Biochemist: The surface this nanobody covers lies on an ApeI dehydratase-like domain-containing protein from Pseudoalteromonas luteoviolacea.

The target sequence is: MNKEIKIPESQVVTENQQEVVLQLSITADVMYFQGHFPNAPVLPGVVLLDWAVQFAQRYFPFFSAHVMEVQALKFQKVIHPNSQVILNLNKSGDNKVVFRYHSCEGLHGAGRLLF

The starting nanobody is: QVQLVESGGGLVQAGGSLRLSCAASGITFRIDLMAWYRQDPGKQRALVARINRQGIAFYDDSVKGRFTISRDNAKNTVHLQMNSLKPEDTAVYYCNAFTFSVNQDYWGQGTQVTVSS

Here is the predicted structure of the unmutated complex.
């Protein structure tokens, strides 16, 4: 079994059929910070997208398990190791999820997933 | 080694009740989600109920109001109380544990539930 940490520890703040709010503890041992980014250990935007997809797939059991489209993708403030970040996942209609990552520093990333 | 051990399946008449139990061992990361899936012959496994660490549950519409999922985080156990059982609930039921940190599912071997009309 691979012991690399791919997704941060999460704590559910809100969960219902329309909204999931997670508090993420993004520690330095998350694999995307290790060794491969020696001069600026920041979290790549594509990783935020990947995490949003995986959380959405598990918390909103849609018929299709595949994301068909990503819309309005935006990345702003970087996430550093050992950060606390809130992820909002909001269901819109039958097959859409809007995601937003934010903290006291502001917006880190956002987008819309179509399943 | 990782083990998920289900118990509590069997034969029951329609309208009856069963309680499934599952104990997970050997998983070194915090288990985020525990769930019960079921599988009809020739079909893929389908989610029946899922519960997070805070006790917030999701249910498939076909079982809402009849089934209740619960977990004990200290023992890494999950239970499914199945009431008002119908013949269409007949399936193999699988225990599942999932860890987001390493994106890993763990599965039990399944327990048969048969509901006679």
């Amino acid at each position: 079994m691979n012991k690399e940490i791919k997704i941060p520890e999460s704590q559910v703040v809100t969960e219902n059929q329309q909204e999931v709010v997670l508090q993420l503890s993004i520690t330095a041992d998350v694999m995307y910070f290790q060794g491969h980014f020696p001069n600026a250990p920041v979290l790549p935007g594509v990783v935020l997208l990947d995490w949003a997809v995986q959380f959405a797939q598990r918390y909103f059991p849609f018929f299709s398990a595949h994301v068909m489209e990503v819309q309005a993708l935006k990345f702003q403030k970087v996430i550093h190791p050992n950060s606390q970040v809130i992820l909002n996942l909001n269901k819109s209609g039958d097959n859409k999820v809007v995601f937003r990552y934010h903290s006291c520093e502001g917006l880190h990333g956002a987008g819309r997933l179509l399943f | 080694q990782v083990q998920l051990v289900e118990s509590g399946g069997g034969l029951v008449q329609a309208g009856g009740s069963l309680r499934l139990s599952c104990a997970a061992s050997g998983i070194t990361f915090r288990i985020d989600l525990m769930a019960w899936y079921r599988q009809d012959p020739g079909k893929q496994r389908a989610l029946v109920a899922r519960i997070n660490r805070q006790g917030i549950a999701f249910y498939d519409d076909s079982v809402k109001g009849r089934f209740t999922i619960s977990r004990d985080n200290a023992k890494n156990t999950v239970h499914l109380q199945m009431n008002s059982l119908k013949p269409e609930d007949t399936a193999v039921y699988y225990c599942n544990a999932f860890t987001f940190s390493v994106n890993q599912d763990y599965w039990g071997q399944g327990t048969q539930v048969t509901v006679s009309s």

What does that surface look like?

Structural biologist: It combines the target's N-terminal loops and strands, including acidic E9 and E15, with a helix carrying F55, R58 and Y59 and the loop just beyond. All structures and binding effects here are computed by a model rather than measured. Numbering runs sequentially along each chain, without an antibody scheme.

Biochemist: Take each mutant against the best design so far. What about R50I in CDR2 with S101H in CDR3?

Structural biologist: The pair is expected to reduce affinity sharply, and no reliable pose emerges. R50 forms a salt bridge with target E15 and a hydrogen bond to the backbone of target R58, and isoleucine's side chain can do neither. S101 pairs backbone to backbone with target K6 and I7. Either mutation could be responsible.

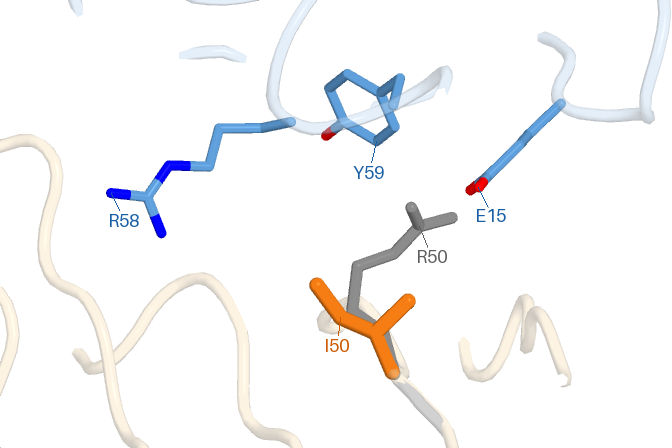
R50I laid onto the earlier pose near target E15, R58 and Y59, with the old side chain gray, the new one orange and target residues blue. Throughout, dashed lines are the polar contacts of just the one model drawn; the discussion ignores those that don't recur across predictions.

Biochemist: And N52Y in CDR2 with N103R in CDR3?

Structural biologist: Expected affinity falls steeply, leaving the binding mode uncertain. The two asparagines hydrogen-bond to target E15 and Q54, respectively, and much larger replacements may not fit those spaces.

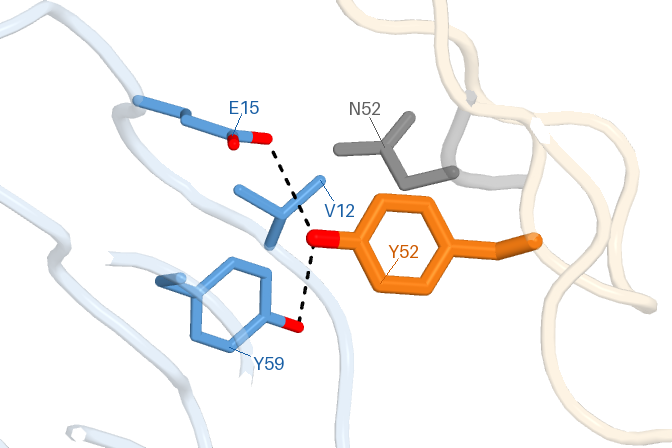
N52Y beside target V12, E15 and Y59.

Biochemist: What does D32G do in CDR1?

Structural biologist: It is expected to reduce affinity greatly. D32 sits near the like charge of target E9, so removing it might seem helpful, yet the model cannot place this mutant reliably. The contacts don't explain why.

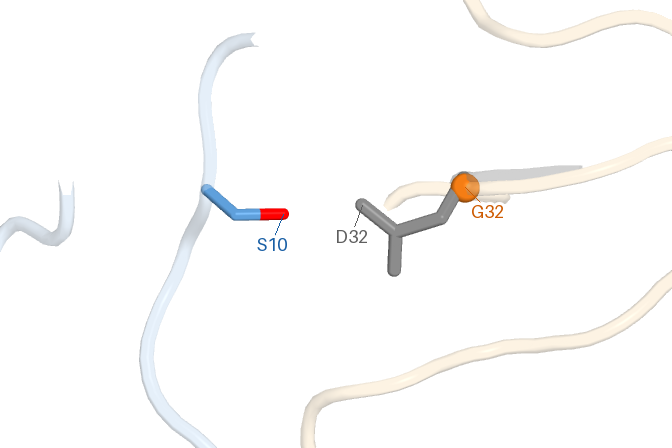
D32G near target S10.

Biochemist: Suppose CDR3 takes both F100M and Y106M.

Structural biologist: A large reduction in affinity is expected, with no dependable complex. F100 nestles against target I7, F55, R58 and Y59, whereas Y106 has no lasting contact. Flexible methionine may fill the ring's place poorly, though the pair prevents assigning blame.

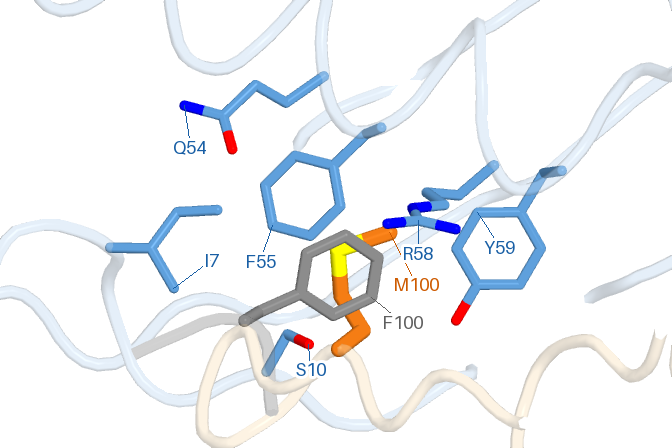
F100M among target I7, F55, R58 and Y59.

Biochemist: How about L33I in CDR1 with Y106D?

Structural biologist: This too is expected to reduce affinity markedly, and the pose is unresolved. L33 rests against target Y59. Branching nearer the backbone could spoil that fit, or the new aspartate could disturb CDR3.

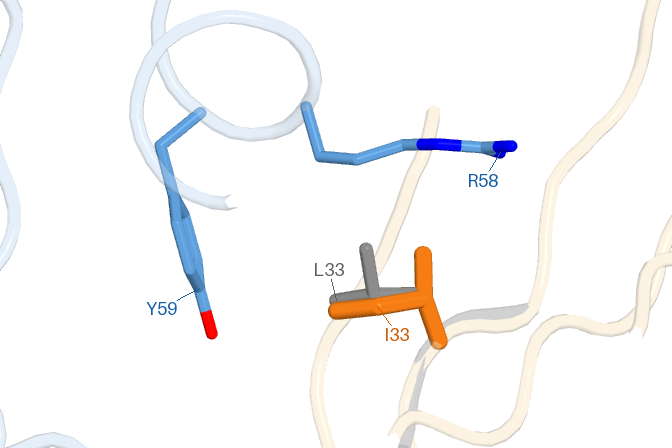
L33I overlaid on the earlier pose by target R58 and Y59.

Biochemist: And L33F alone?

Structural biologist: Predicted affinity drops a long way. A ring could in principle replace leucine against target Y59, but in this sequence it yields no trustworthy pose, so the cause is unclear.

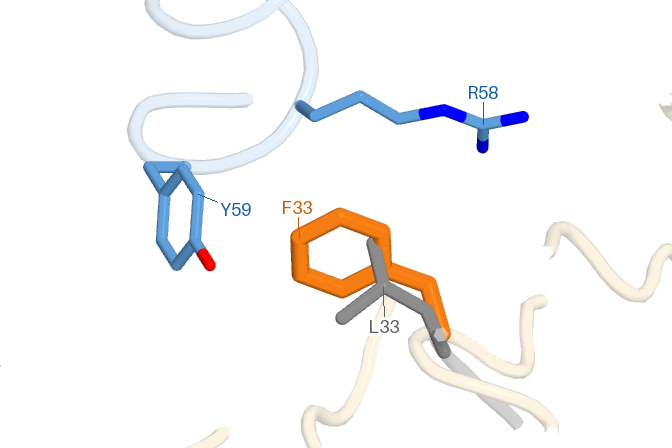
L33F next to target R58 and Y59.

Biochemist: What if it is L33G instead?

Structural biologist: Glycine is expected to reduce affinity severely, again without a settled pose. It removes the side chain touching target Y59, probably leaving a gap.

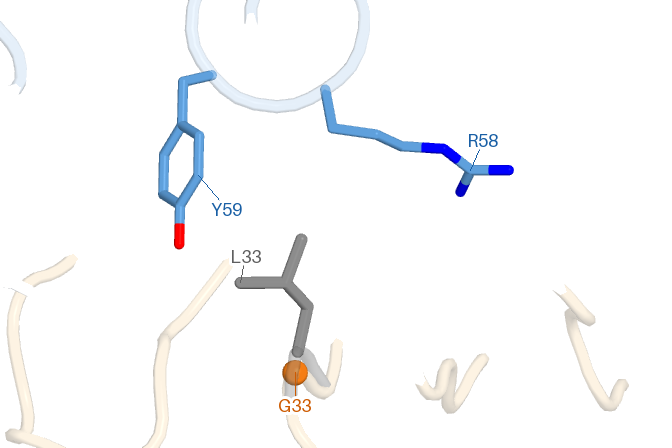
L33G placed on the earlier pose near target R58 and Y59.

Biochemist: How do S101D and N103L fare together?

Structural biologist: They are expected to reduce affinity substantially, and the arrangement becomes uncertain. Leucine cannot keep N103's side-chain hydrogen bond to target Q54. Aspartate could retain S101's backbone pairing, but may be repelled by target E9 and D29.

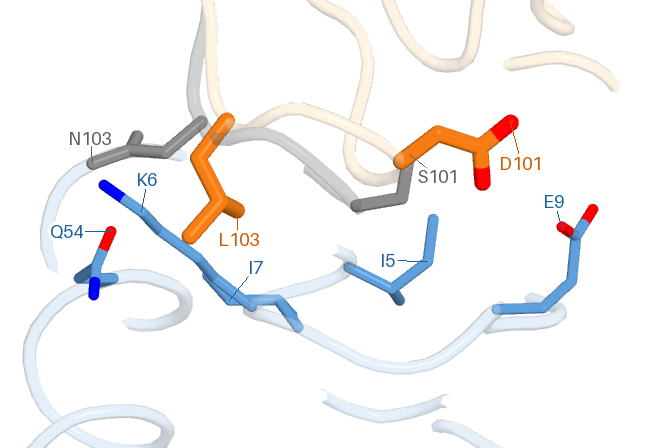
S101D and N103L overlaid on the earlier pose by target I5, K6, I7, E9 and Q54.

Biochemist: What happens with D32R?

Structural biologist: Expected affinity is far lower. Reversing the charge near target E9 looks attractive on paper, but no credible pose supports a new salt bridge.

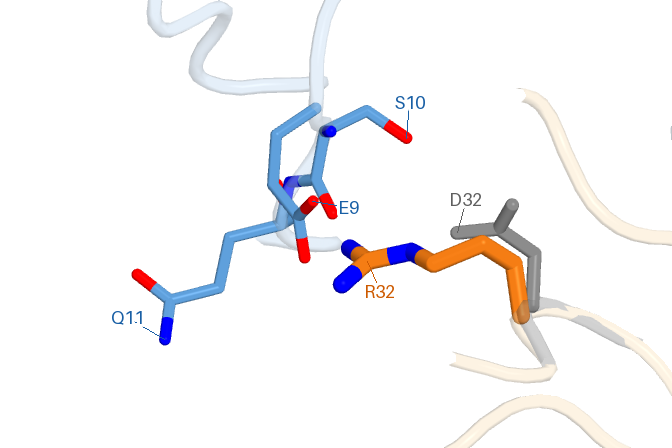
D32R placed on the earlier pose beside target E9, S10 and Q11.

Biochemist: And Q54R, in the nanobody's CDR2?

Structural biologist: It is expected to reduce affinity. The glutamine only grazes target Q11 and V12, and the arginine mutant has no secure pose. So faint an original contact offers little explanation.

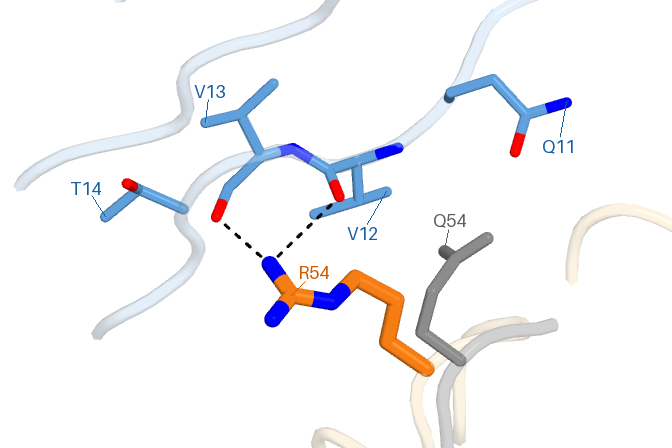
Binder Q54R near target Q11, V12, V13 and T14.

Biochemist: What about R50I combined with Y106S?

Structural biologist: A steep loss of affinity is expected, with the complex poorly defined. Both mutants carrying R50I give up the arginine's bonds to target E15 and R58, which suggests a shared cause, although neither isolates it.

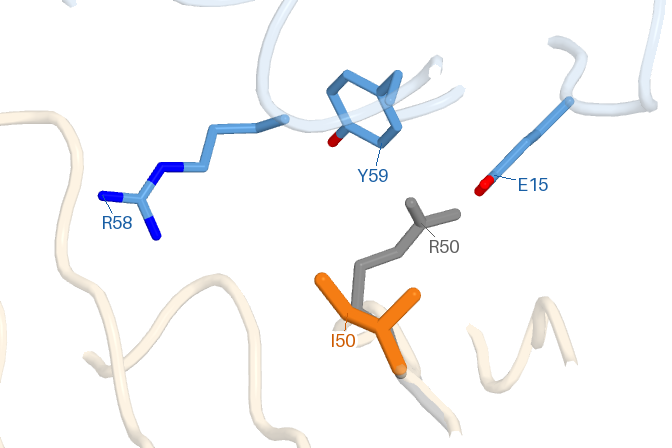
R50I superimposed on the earlier pose by target E15, R58 and Y59.

Biochemist: Where does D32T come out?

Structural biologist: Much lower in expected affinity, and without a convincing pose. Glycine, arginine and threonine all remove the like charge near target E9, and all lose. Perhaps D32 helps shape CDR1. The starting design remains the best design so far.

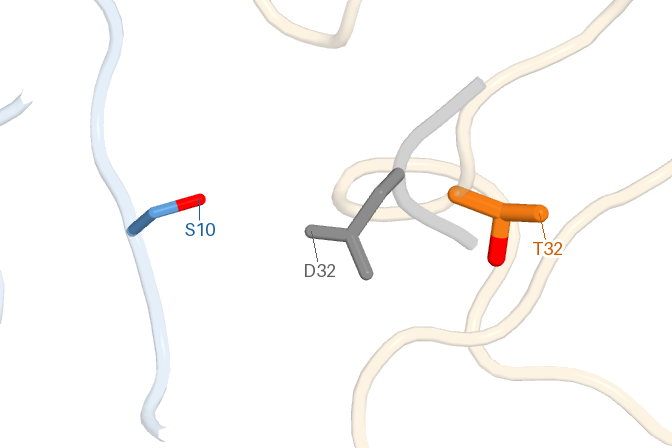
D32T laid onto the earlier pose near target S10.

Biochemist: What comes of Q54E with S101R?

Structural biologist: Together they are expected to enhance affinity, and both carry forward. R101 keeps the backbone pairing with target K6 and I7, lies against I5 and E9, and forms salt bridges with E9 and D29. A long, positive side chain plausibly suits that acidic patch. Binder E54 now packs against target V12, and binder L33 gains contact with target R58. The credit cannot be divided from this mutant.

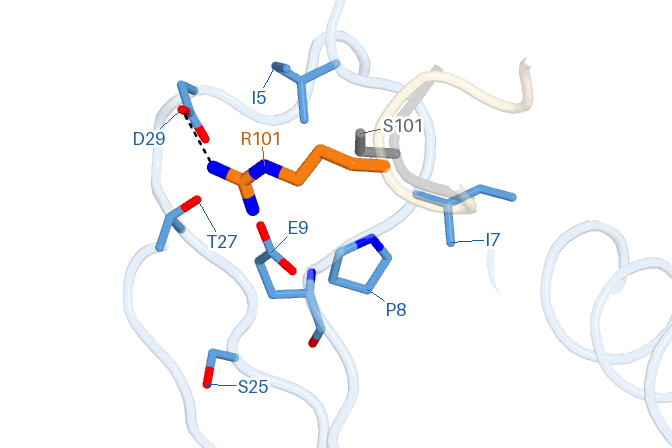
S101R among target I5, I7, E9 and D29.

Biochemist: From there, what do E54L and R101S do?

Structural biologist: They are expected to reduce affinity heavily, and the model no longer settles on a pose. Serine cannot make R101's salt bridges, a likely cost, but the glutamate against target V12 is replaced too.

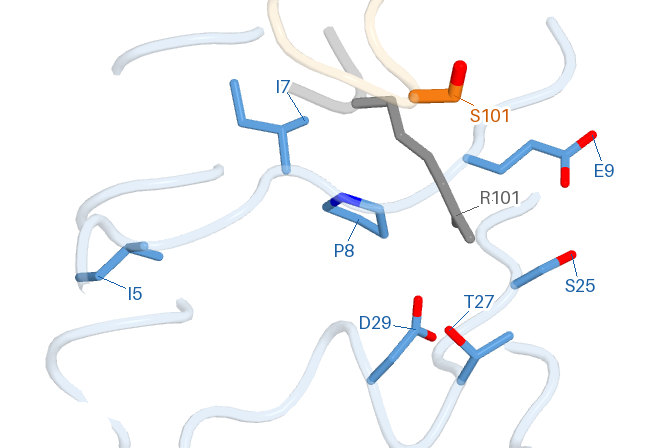
R101S among target I5, I7, E9 and D29.

Biochemist: And E54D by itself?

Structural biologist: That is expected to reduce affinity. Aspartate keeps the charge but hardly reaches target V12. Binder L33 also loses its contact with target R58, and binder R50 its hydrogen bond to that residue's backbone. Reach seems to matter at position 54, beyond charge alone.

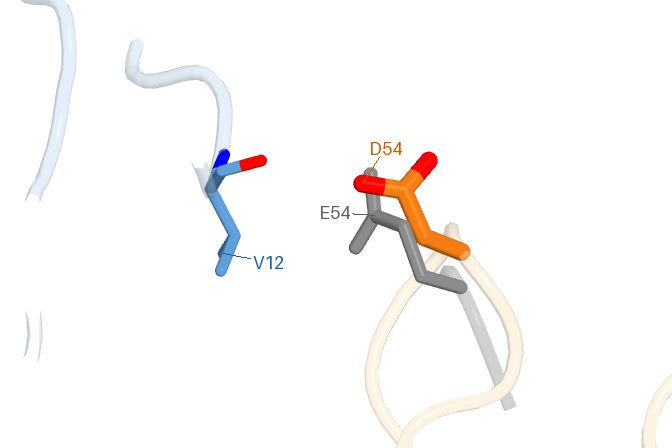
E54D beside target V12.

Biochemist: What does D105N do in CDR3?

Structural biologist: Affinity is expected to fall dramatically, with no firm placement of the nanobody. Asparagine is about the same size but neutral, so losing the salt bridge to target R58 is the likely reason.

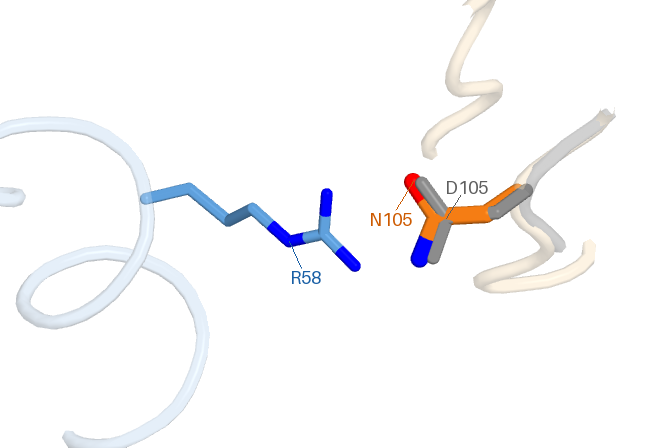
D105N overlaid on the earlier pose by target R58.

Biochemist: How does L33F fare now, with V102I in CDR3?

Structural biologist: This pair is expected to enhance affinity and joins the best design so far. F33 touches both R58 and Y59 of the target, where leucine in this background touches only R58. I102 extends valine's contact with target K3 to I5, and binder D32 no longer sits close to target E9. Larger nonpolar groups may fill the interface better. Since L33F alone fares badly in the starting sequence, its effect appears to depend on the other mutations.

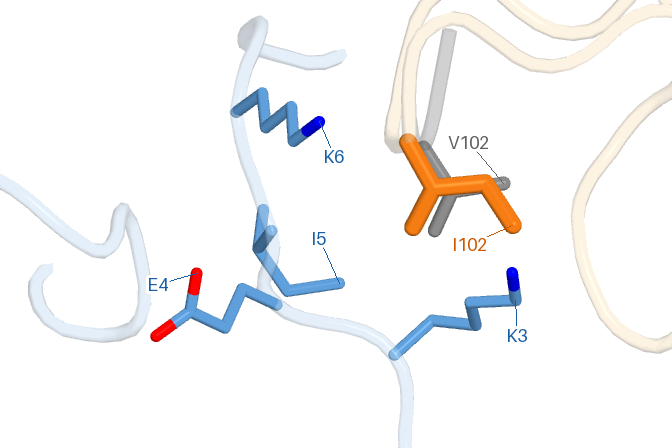
V102I alongside target K3, E4, I5 and K6.

Biochemist: And F58Q, in the nanobody's CDR2?

Structural biologist: An enhancement of affinity is expected, so it is kept. Glutamine preserves the ring's packing against target P61 and adds a hydrogen bond to the backbone of target Y59, which phenylalanine's side chain cannot offer. Framework residues L47 and D60 also gain contact with target F62, perhaps because the nanobody settles closer.

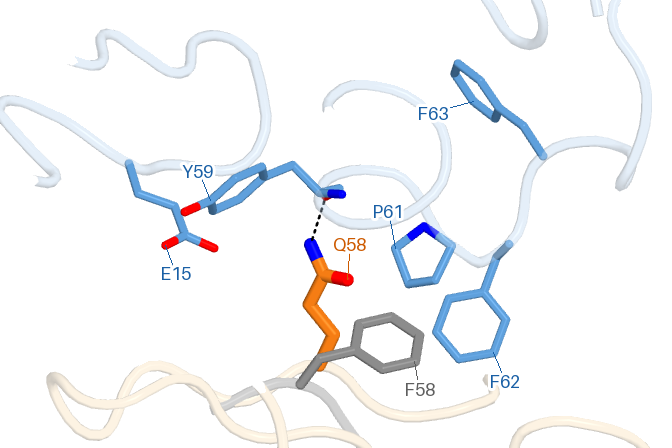
Binder F58Q near target Y59, P61 and F62.

Biochemist: Which design is best overall?

Structural biologist: The one carrying L33F, Q54E, F58Q, S101R and V102I. It has a confidently modelled interface and is expected to enhance affinity greatly over the start.

Its sequence is: QVQLVESGGGLVQAGGSLRLSCAASGITFRIDFMAWYRQDPGKQRALVARINREGIAQYDDSVKGRFTISRDNAKNTVHLQMNSLKPEDTAVYYCNAFTFRINQDYWGQGTQVTVSS

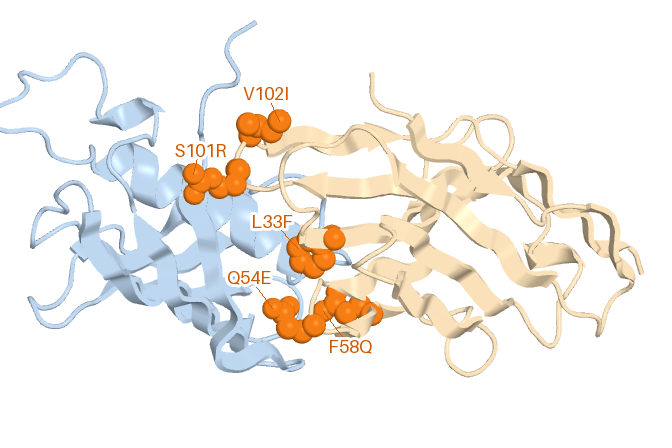
The final complex, with the target pale blue, the binder pale orange and side chains that differ from the start as orange spheres.

Biochemist: So what does this target want from a binder?

Structural biologist: At the helix, the predictions favor aromatic side chains and a negative charge. Binder F100 covers target I7, F55, R58 and Y59, with F98 and, in the right background, F33 alongside, while binder D105 pairs with target R58.

Along the N-terminal stretch, they favor backbone pairing and positive charge. Binder R101 hydrogen-bonds to target K6 and I7, and in the final model it bridges to D29 while binder R30 bridges to E9. Nonpolar F29 and I102 on the binder cover target I5 and K3 between them.

In CDR2, they favor polar side chains of suitable length: N52 bonding to target E15, E54 reaching target V12, and Q58 bonding to the backbone of target Y59. Binder R50 and N103 are worth retaining, though they are only changed in pairs and end up packing on target P61 and I7, respectively.

The predictions argue against neutralizing binder D105, shortening E54, putting arginine at 54 or stripping the side chain from 33. They also disfavor replacing binder D32 with glycine, threonine or arginine merely to remove an apparent charge clash.